The target, acyl carrier protein from Aerococcaceae: MNTFETVQKLIVDKFGVTKEDVTPQMTFDDLGADSLDVVEFVMEVEDQFGIEFEDDRIESLNNIQDAVAYIDELKGQ

The starting binder, an antibody Fv: VH: QVQLVQSGAEVKKPGASVKVSCKAFGYTSSRRLIHWVRQAPGQGLEWVGMIYLGRGLAKYAQKFQGRVTMTRDTSISTAYMELSRLRSDDTAVYYCARPHPKGVSQALAVWGQGTMVTVSS VL: DIQMTQSPSSVSASVGDRVTIACRASQDISNKLNWYQQRPGKAPQLLIYAADNLQSGVPSRFSGSGSGTDFTLTINSLQPEDFATYYCQQGHRFTFTFGGGTKLEIK

Folding the sequences together gives this model.
């Protein structure tokens, strides 16, 4: 399962939206997520992928594609 | 290993404030979470709130909004909970707790020893 | 807030018995249900996280099951040291909420 599909599943599980609702351009604001919801989501992502996000990069995440791109960057290391 | 050590017991009068500290050992990351949970004598566990140490962002249970402030000092790996306008029903043991070391499932894997706060006239 | 209903509130059992404790959430929490043991005068300790994962150092006689709204903690072959109060907790969304507790007394 690719990075987007894995992230999509985590978002469905976390926020109770449908799989079809989750698109690369969807923002965390679209999900109704506050800053702490995003931190909580990032911790689930870190566990799922075995990676660690830098705090300043968490602040720069706007949409799902930003998260997927950063995950792939960290996995490529 | 991860360890949380809390400040000592406090006795307060109604209307006062209390500030409890929670010092973390064994972790180096500043973005970890600290949760605060209390337990009144003979009663169950009640979540008070949490703070994300990396940015100092806090969220509180609705019951405590306007009376609780959670802060941290990352230079000494310490989180604080301050509860104001104390009432007798705030008498409880206050615990700090930390999520599982990998941040999984929001389970509270590491607990401080607890701080007894007694509010009496 | 997500309400957690725990039952029974207390149970008496003998060493060697099998004991089950139930926890029900007021809405779907997926597998975000955690179990704690609290011995008298001590802080709570994590037993099981994410419904069915045994925390490191916890004896294998403890197990968890369930998802969605209905969850169970099982203690097989009850030991004297299992005398404690048990709490469930949802970690699905803030505010975190706990069940009311189950006090396990050994006959």
């Amino acid at each position: 399962m690719n990075t987007f599909e894995t992230v999509q599943k985590l978002i469905v599980d976390k926020f109770g939206v449908t799989k079809e609702d989750v698109t690369p351009q969807m923002t965390f604001d679209d999900l109704g997520a506050d800053s702490l919801d995003v931190v909580e989501f990032v911790m689930e992502v870190e566990d799922q992928f075995g990676i660690e996000f830098e705090d300043d990069r968490i602040e720069s995440l706007n949409n799902i594609q930003d998260a997927v791109a950063y995950i792939d960057e960290l996995k490529g290391q | 290993q991860v360890q949380l050590v809390q400040s000592g017991a406090e006795v307060k009068k109604p209307g006062a404030s209390v500030k409890v500290s929670c010092k973390a050992f064994g972790y180096t990351s500043s973005r970890r979470l600290i949760h605060w949970v209390r337990q009144a004598p003979g009663q169950g566990l009640e979540w008070v709130g949490m703070i994300y140490l990396g940015r100092g962002l806090a969220k509180y249970a609705q019951k405590f909004q306007g009376r609780v402030t959670m802060t941290r000092d990352t230079s000494i790996s310490t989180a604080y909970m301050e509860l104001s306008r104390l009432r007798s029903d705030d008498t409880a043991v206050y615990y700090c707790a930390r999520p599982h070391p990998k941040g999984v499932s929001q389970a509270l894997a590491v607990w401080g020893q607890g701080t007894m706060v007694t509010v009496s006239s | 807030d997500i309400q957690m209903t725990q039952s029974p509130s207390s149970v008496s059992a003998s060493v060697g018995d099998r004991v089950t404790i139930a926890c029900r959430a007021s809405q779907d929490i997926s597998n975000k249900l955690n179990w704690y043991q609290q011995r008298p005068g001590k802080a709570p300790q994590l037993l099981i996280y994410a419904a069915d994962n045994l925390q490191s150092g916890v004896p294998s006689r403890f197990s968890g099951s369930g998802s969605g709204t209905d969850f169970t903690l099982t203690i097989n072959s009850l030991q004297p040291e299992d005398f404690a109060t048990y709490y469930c907790q949802q970690g699905h969304r803030f505010t975190f909420t706990f069940g009311g507790g189950t006090k396990l007394e050994i006959k």

The site is mostly helical, with hydrophobic L36, V39 and M43 set among acidic residues such as E40, E46, D47 and E59. At the start, heavy-chain L57, Y52 and L33 rest against target L36, V39 and M43, respectively, while light-chain F94 lies against target E40. Residues are numbered sequentially along each chain, not by an antibody scheme. Every structure and binding outcome here is a computer prediction, not a measurement.

## Heavy-chain S29N

Is S29N, in CDR-H1, predicted to improve on the starting design?

Prediction: No, it is a regression. The serine only grazes target E52, yet with asparagine the binder cannot be placed reliably. So faint a contact does not explain the loss.

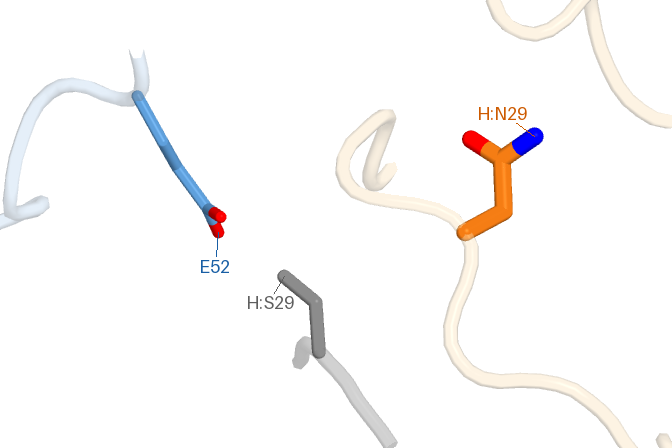
Heavy-chain S29N near target E52, overlaid on the earlier pose, with the old side chain gray, the new one orange and the target blue. Here and below, any dashes link polar atoms that lie close in one sampled model; a bond that most other predictions lack is treated as absent in the text.

## Heavy-chain K59S

Which is expected to bind more tightly, the CDR-H2 mutant K59S or the starting design?

Prediction: The starting design. The lysine just brushes target L36, and the mutant has no dependable pose. Losing a positive charge may be costly beside so acidic a surface.

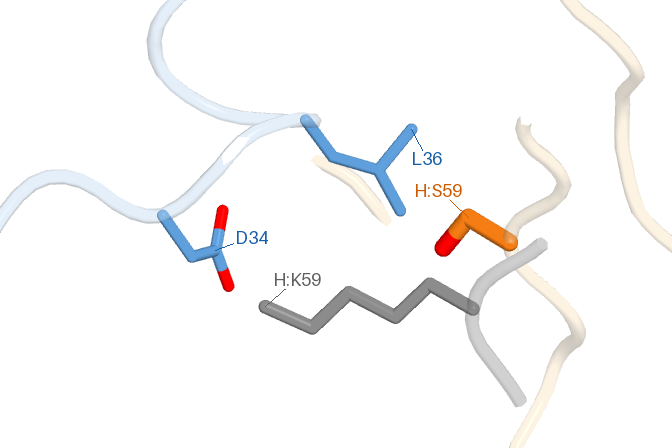
Heavy-chain K59S with target D34 and L36.

## Heavy-chain R31K

Should we expect R31K, in CDR-H1, to bind worse than the starting design?

Prediction: Yes, worse. The arginine forms a salt bridge with target E46, whereas lysine leaves the complex uncertain. Both are positive, so arginine's reach or its broader hydrogen-bonding group may matter.

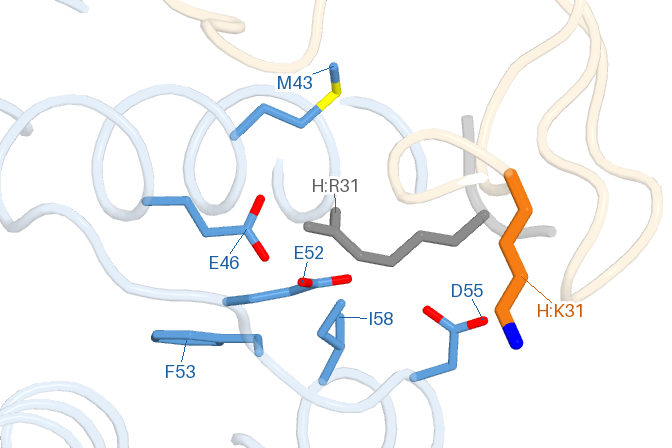
Heavy-chain R31K with target residues including E46, E52 and D55.

## Heavy-chain Q106R

Does Q106R, in CDR-H3, improve predicted binding?

Prediction: No, it is a step back, and we keep the starting design. The glutamine lightly touches target E40 and M43, and the arginine mutant finds no convincing placement. An acidic target apparently does not welcome positive charge everywhere.

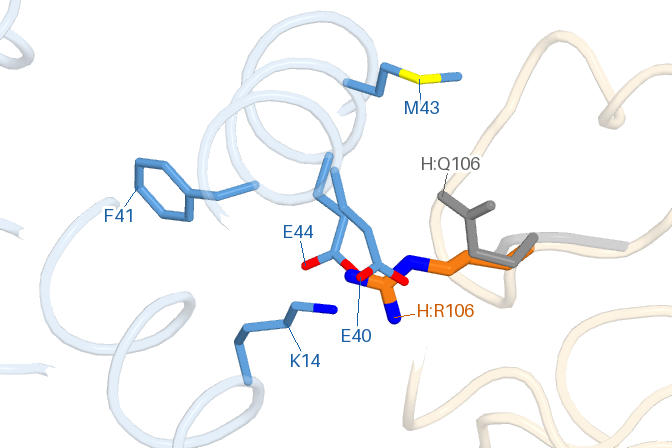
Heavy-chain Q106R overlaid on the earlier pose, near target E40, M43 and E44.

## Heavy-chain K102P

Compare the CDR-H3 mutant K102P with the starting design: which is modelled to bind more tightly?

Prediction: The mutant, which becomes the best design so far. The lysine hardly reaches target D47, and proline makes no lasting contact. Nearby, however, heavy-chain S105 gains backbone and side-chain hydrogen bonds to D47, while heavy-chain V104 stops packing against it. Heavy-chain L57 also gains contact with target S35. Proline restricts the backbone, so it may help by shaping the loop.

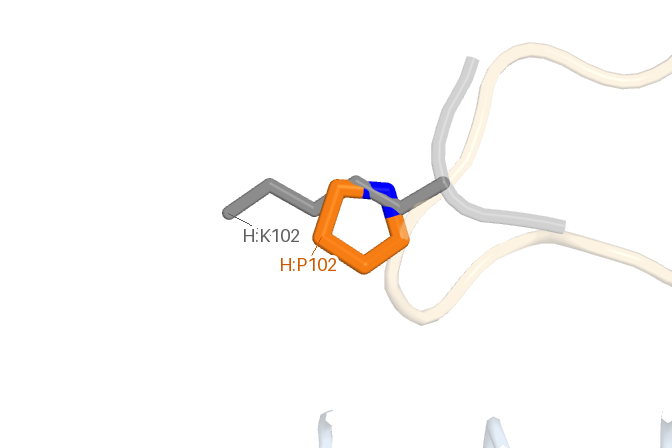
Heavy-chain K102P, with the old binder overlaid on the new pose and no target residue close enough to draw.

## Heavy-chain L57S and light-chain R93V

Should we expect L57S in CDR-H2, together with R93V in CDR-L3, to bind worse than the best design so far?

Prediction: Yes, worse, so neither is kept. The leucine packs against target S35 and L36; serine keeps the L36 contact and hydrogen-bonds to S35. Valine removes a like charge near target K14 and only skims E40. Light-chain K32 gains a salt bridge to target E44, while heavy-chain R31 loses contact with target D55. We cannot assign the loss to either substitution alone.

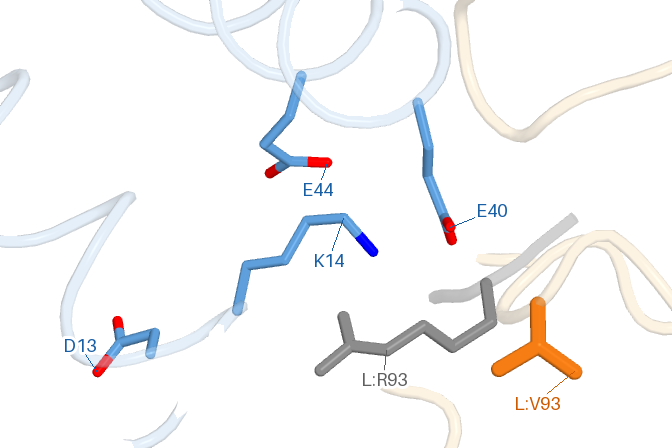
Light-chain R93V with target D13, K14, E40 and E44.

## Heavy-chain Y52H

Is Y52H, in CDR-H2, a predicted improvement on the best design so far?

Prediction: No, it is a large regression. The tyrosine sits against target V39, and with histidine no reliable pose emerges. A smaller, more polar ring probably covers this hydrophobic spot poorly.

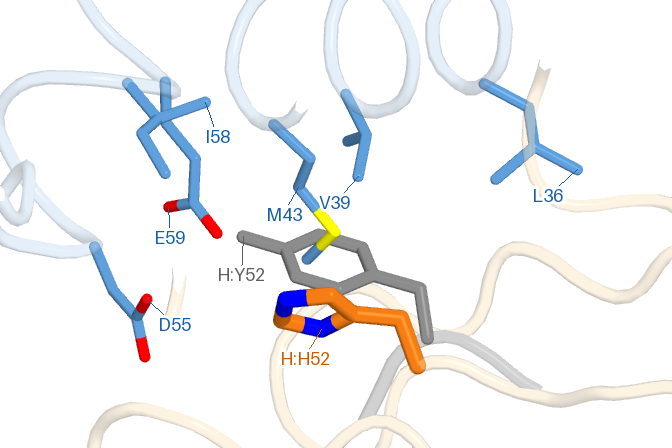
Heavy-chain Y52H overlaid on the earlier pose, near target V39, M43 and D55.

## Heavy-chain L33E and Y52N

Which is expected to bind more tightly, the mutant with L33E in CDR-H1 and Y52N in CDR-H2, or the best design so far?

Prediction: The best design so far, by a wide margin. The leucine and tyrosine cover target M43 and V39, and their replacements leave the pose unresolved. Both substitutions remove hydrophobic surface, and one brings negative charge to an acidic target, so either could be responsible.

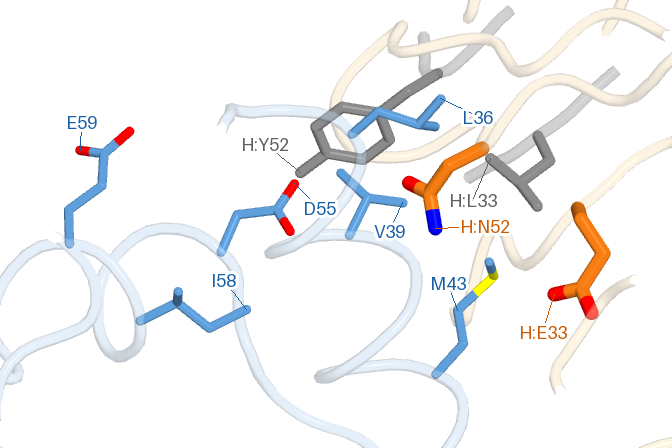
Heavy-chain L33E and Y52N with target residues including V39 and M43.

## Heavy-chain R55L and light-chain F94Y

Would we expect R55L in CDR-H2, paired with F94Y in CDR-L3, to weaken binding?

Prediction: No, this mutant should bind better, and both substitutions carry forward. Leucine lies against target E59, as arginine did. Tyrosine keeps phenylalanine's packing with target E40 and M43 and adds E44, but gives up V39 and a backbone hydrogen bond to E40. Heavy-chain Y52 now reaches target M43, light-chain K32 pairs with target E44, and heavy-chain R31 leaves target D55. Better coverage of M43 may contribute, but the credit belongs to the pair.

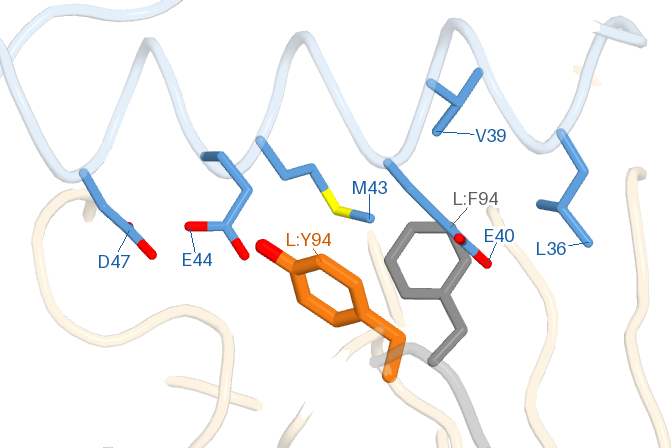
Light-chain F94Y with target residues including E40, M43 and E44.

## Heavy-chain Q106R in a new background

Does Q106R improve predicted binding when added to the best design so far?

Prediction: No, it is far worse. The glutamine here just grazes target E44 and D47. Arginine makes a salt bridge with E44, but heavy-chain S105 loses its hydrogen bonds to D47, and heavy-chain Y52 comes off target M43. The new charge pair seems to cost more than it brings.

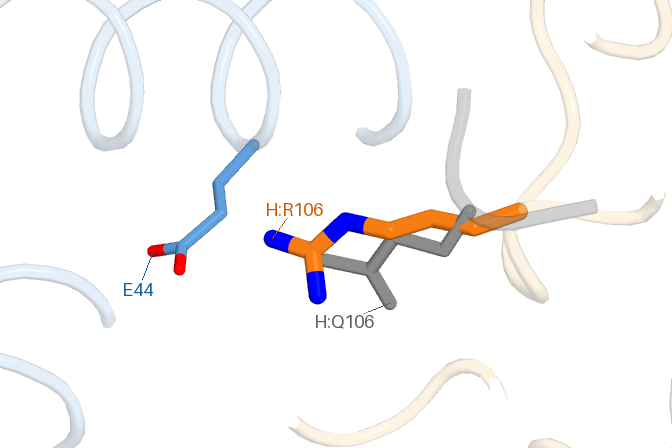
Heavy-chain Q106R with target E44.

## Light-chain Y94T

Set the CDR-L3 mutant Y94T beside the best design so far: which has the tighter predicted binding?

Prediction: The best design so far. Tyrosine packs against target E40, M43 and E44, whereas threonine scarcely meets D37 and E40, and the binder shifts. Heavy-chain L55 gains target D55, and heavy-chain K59 switches its salt bridge from target E40 to D34. Heavy-chain R32 loses its hydrogen bond to the target F53 backbone, and heavy-chain S105 its backbone bond to target D47. An aromatic ring here may hold the binder in register.

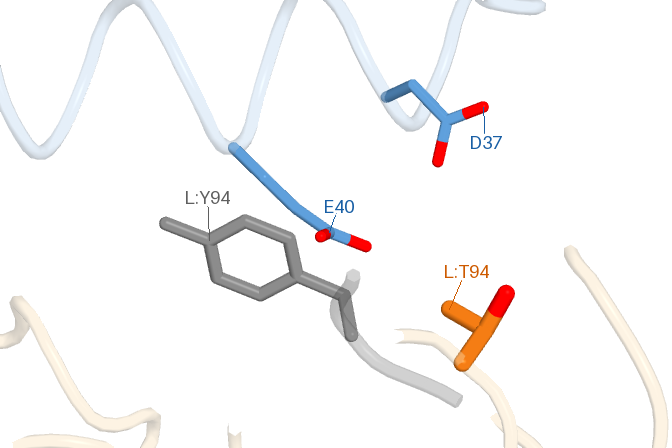
Light-chain Y94T near target D37 and E40, with the old binder overlaid on the new pose.

## Heavy-chain L55F

Does L55F, in CDR-H2, represent a predicted improvement?

Prediction: Yes, and it becomes the best design so far. Leucine packs only against target E59, while phenylalanine also reaches V39, D55 and I58. The broader ring plausibly covers nonpolar surface that leucine and arginine leave open.

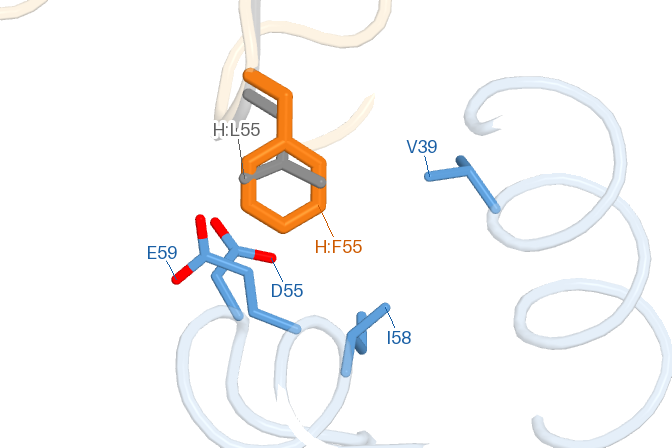
Heavy-chain L55F with target V39, D55, I58 and E59.

## Heavy-chain L57N

Is L57N, in CDR-H2, expected to bind worse than the best design so far?

Prediction: Yes, far worse. Asparagine trades leucine's packing against target S35 and L36 for a hydrogen bond to S35. The earlier serine mutant makes that bond too and also loses ground, which suggests that hydrophobic contact is worth more here.

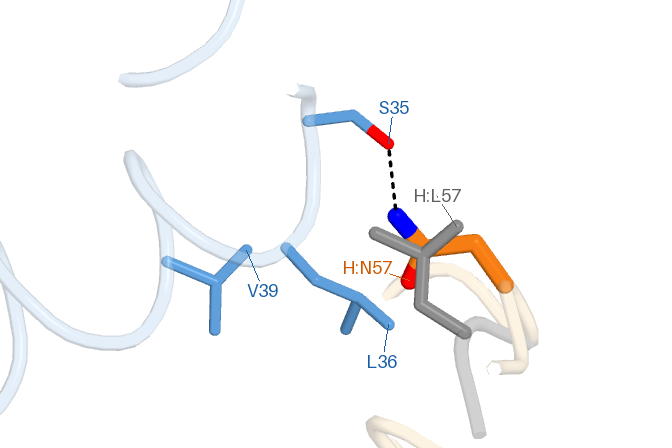
Heavy-chain L57N with target S35, L36 and V39.

## Heavy-chain Y52M

Which is modelled to hold the target more tightly, the Y52M mutant or the best design so far?

Prediction: The best design so far, by a long way. Tyrosine now packs against target V39, M43 and D55 and hydrogen-bonds to D55. Methionine contacts only L36 and V39, and heavy-chain V104 loses a backbone hydrogen bond to target D47. Taken with histidine and asparagine, this suggests a need for both a large ring and a polar tip.

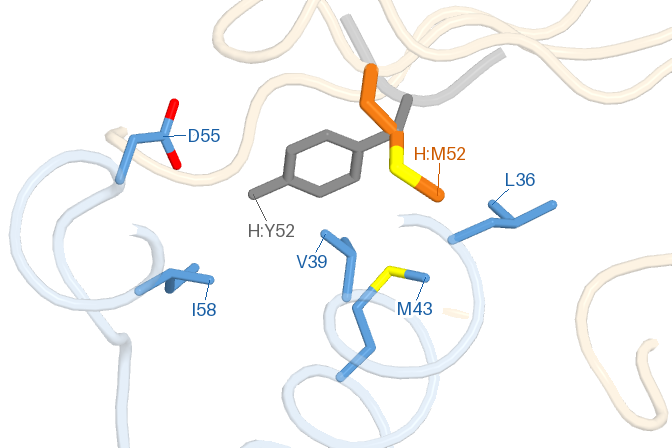
Heavy-chain Y52M with target L36, V39, M43, D55 and I58.

## Heavy-chain K59Y

Is K59Y predicted to improve on the best design so far?

Prediction: No, it is a major setback. In this design the lysine lies along target L36 and forms a salt bridge with E40; the tyrosine mutant has no trustworthy pose. Like serine, tyrosine lacks the positive charge, a likely common cause.

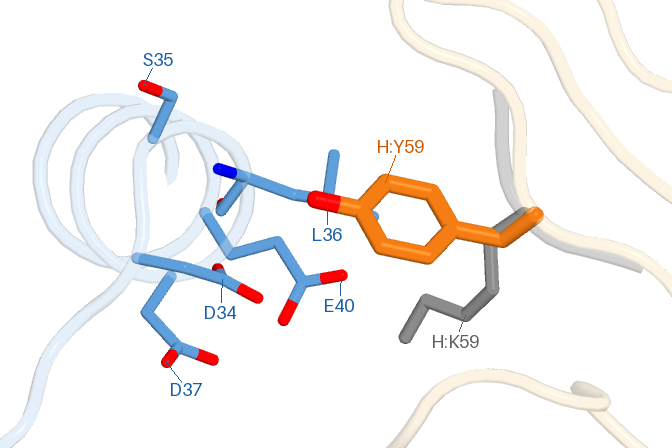
Heavy-chain K59Y overlaid on the earlier pose, near target D34, L36 and E40.

## Heavy-chain S105V

Should we expect S105V, in CDR-H3, to bind worse than the best design so far?

Prediction: Yes, much worse. Valine keeps the backbone hydrogen bond to target D47 but replaces serine's side-chain bond with simple packing. A carboxylate is probably better served by a hydroxyl than by methyl groups.

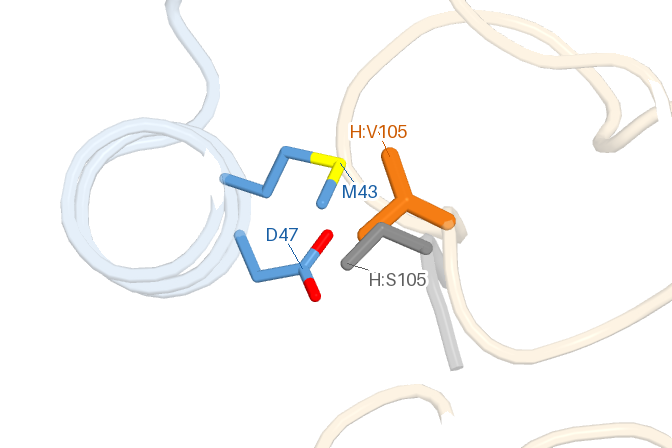
Heavy-chain S105V with target M43 and D47.

## What this target wants

The best design overall carries heavy-chain R55F and K102P and light-chain F94Y. It has a confidently modelled interface and is predicted to bind far better than the start.

Its sequence: VH: QVQLVQSGAEVKKPGASVKVSCKAFGYTSSRRLIHWVRQAPGQGLEWVGMIYLGFGLAKYAQKFQGRVTMTRDTSISTAYMELSRLRSDDTAVYYCARPHPPGVSQALAVWGQGTMVTVSS VL: DIQMTQSPSSVSASVGDRVTIACRASQDISNKLNWYQQRPGKAPQLLIYAADNLQSGVPSRFSGSGSGTDFTLTINSLQPEDFATYYCQQGHRYTFTFGGGTKLEIK

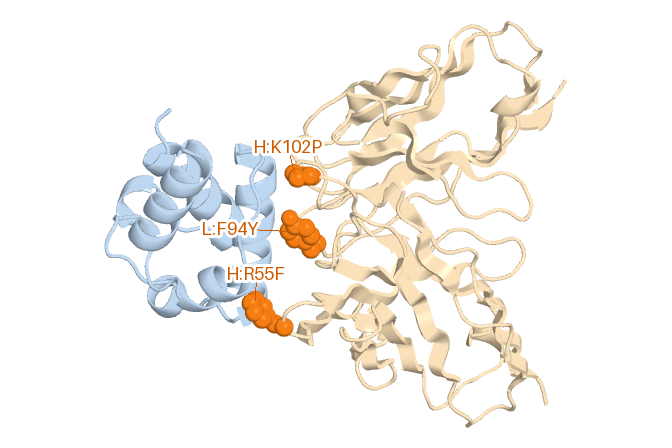
The whole final complex, with the target pale blue, the binder pale orange and side chains that differ from the start as orange spheres.

The predictions favor covering target L36, V39, M43 and I58 with aromatic and aliphatic side chains: heavy-chain Y52, F55 and L57, and an aromatic ring at light-chain position 94. Heavy-chain L33 joins them, although it is never tested alone.

Around that patch they favor well-placed polar partners. Heavy-chain K59 pairs with target E40, and heavy-chain R32 with target E46 and E52; arginine is also preferred to lysine at heavy-chain position 31 in the starting design. Target D47 takes hydrogen bonds from the backbone of heavy-chain G103, V104 and S105 and from the S105 hydroxyl, apparently helped by proline at position 102.

They disfavor smaller or more polar replacements for heavy-chain Y52 and L57, loss of the ring at light-chain position 94, removal of the heavy-chain K59 charge or S105 hydroxyl, and arginine at heavy-chain position 106, even when it gains a salt bridge.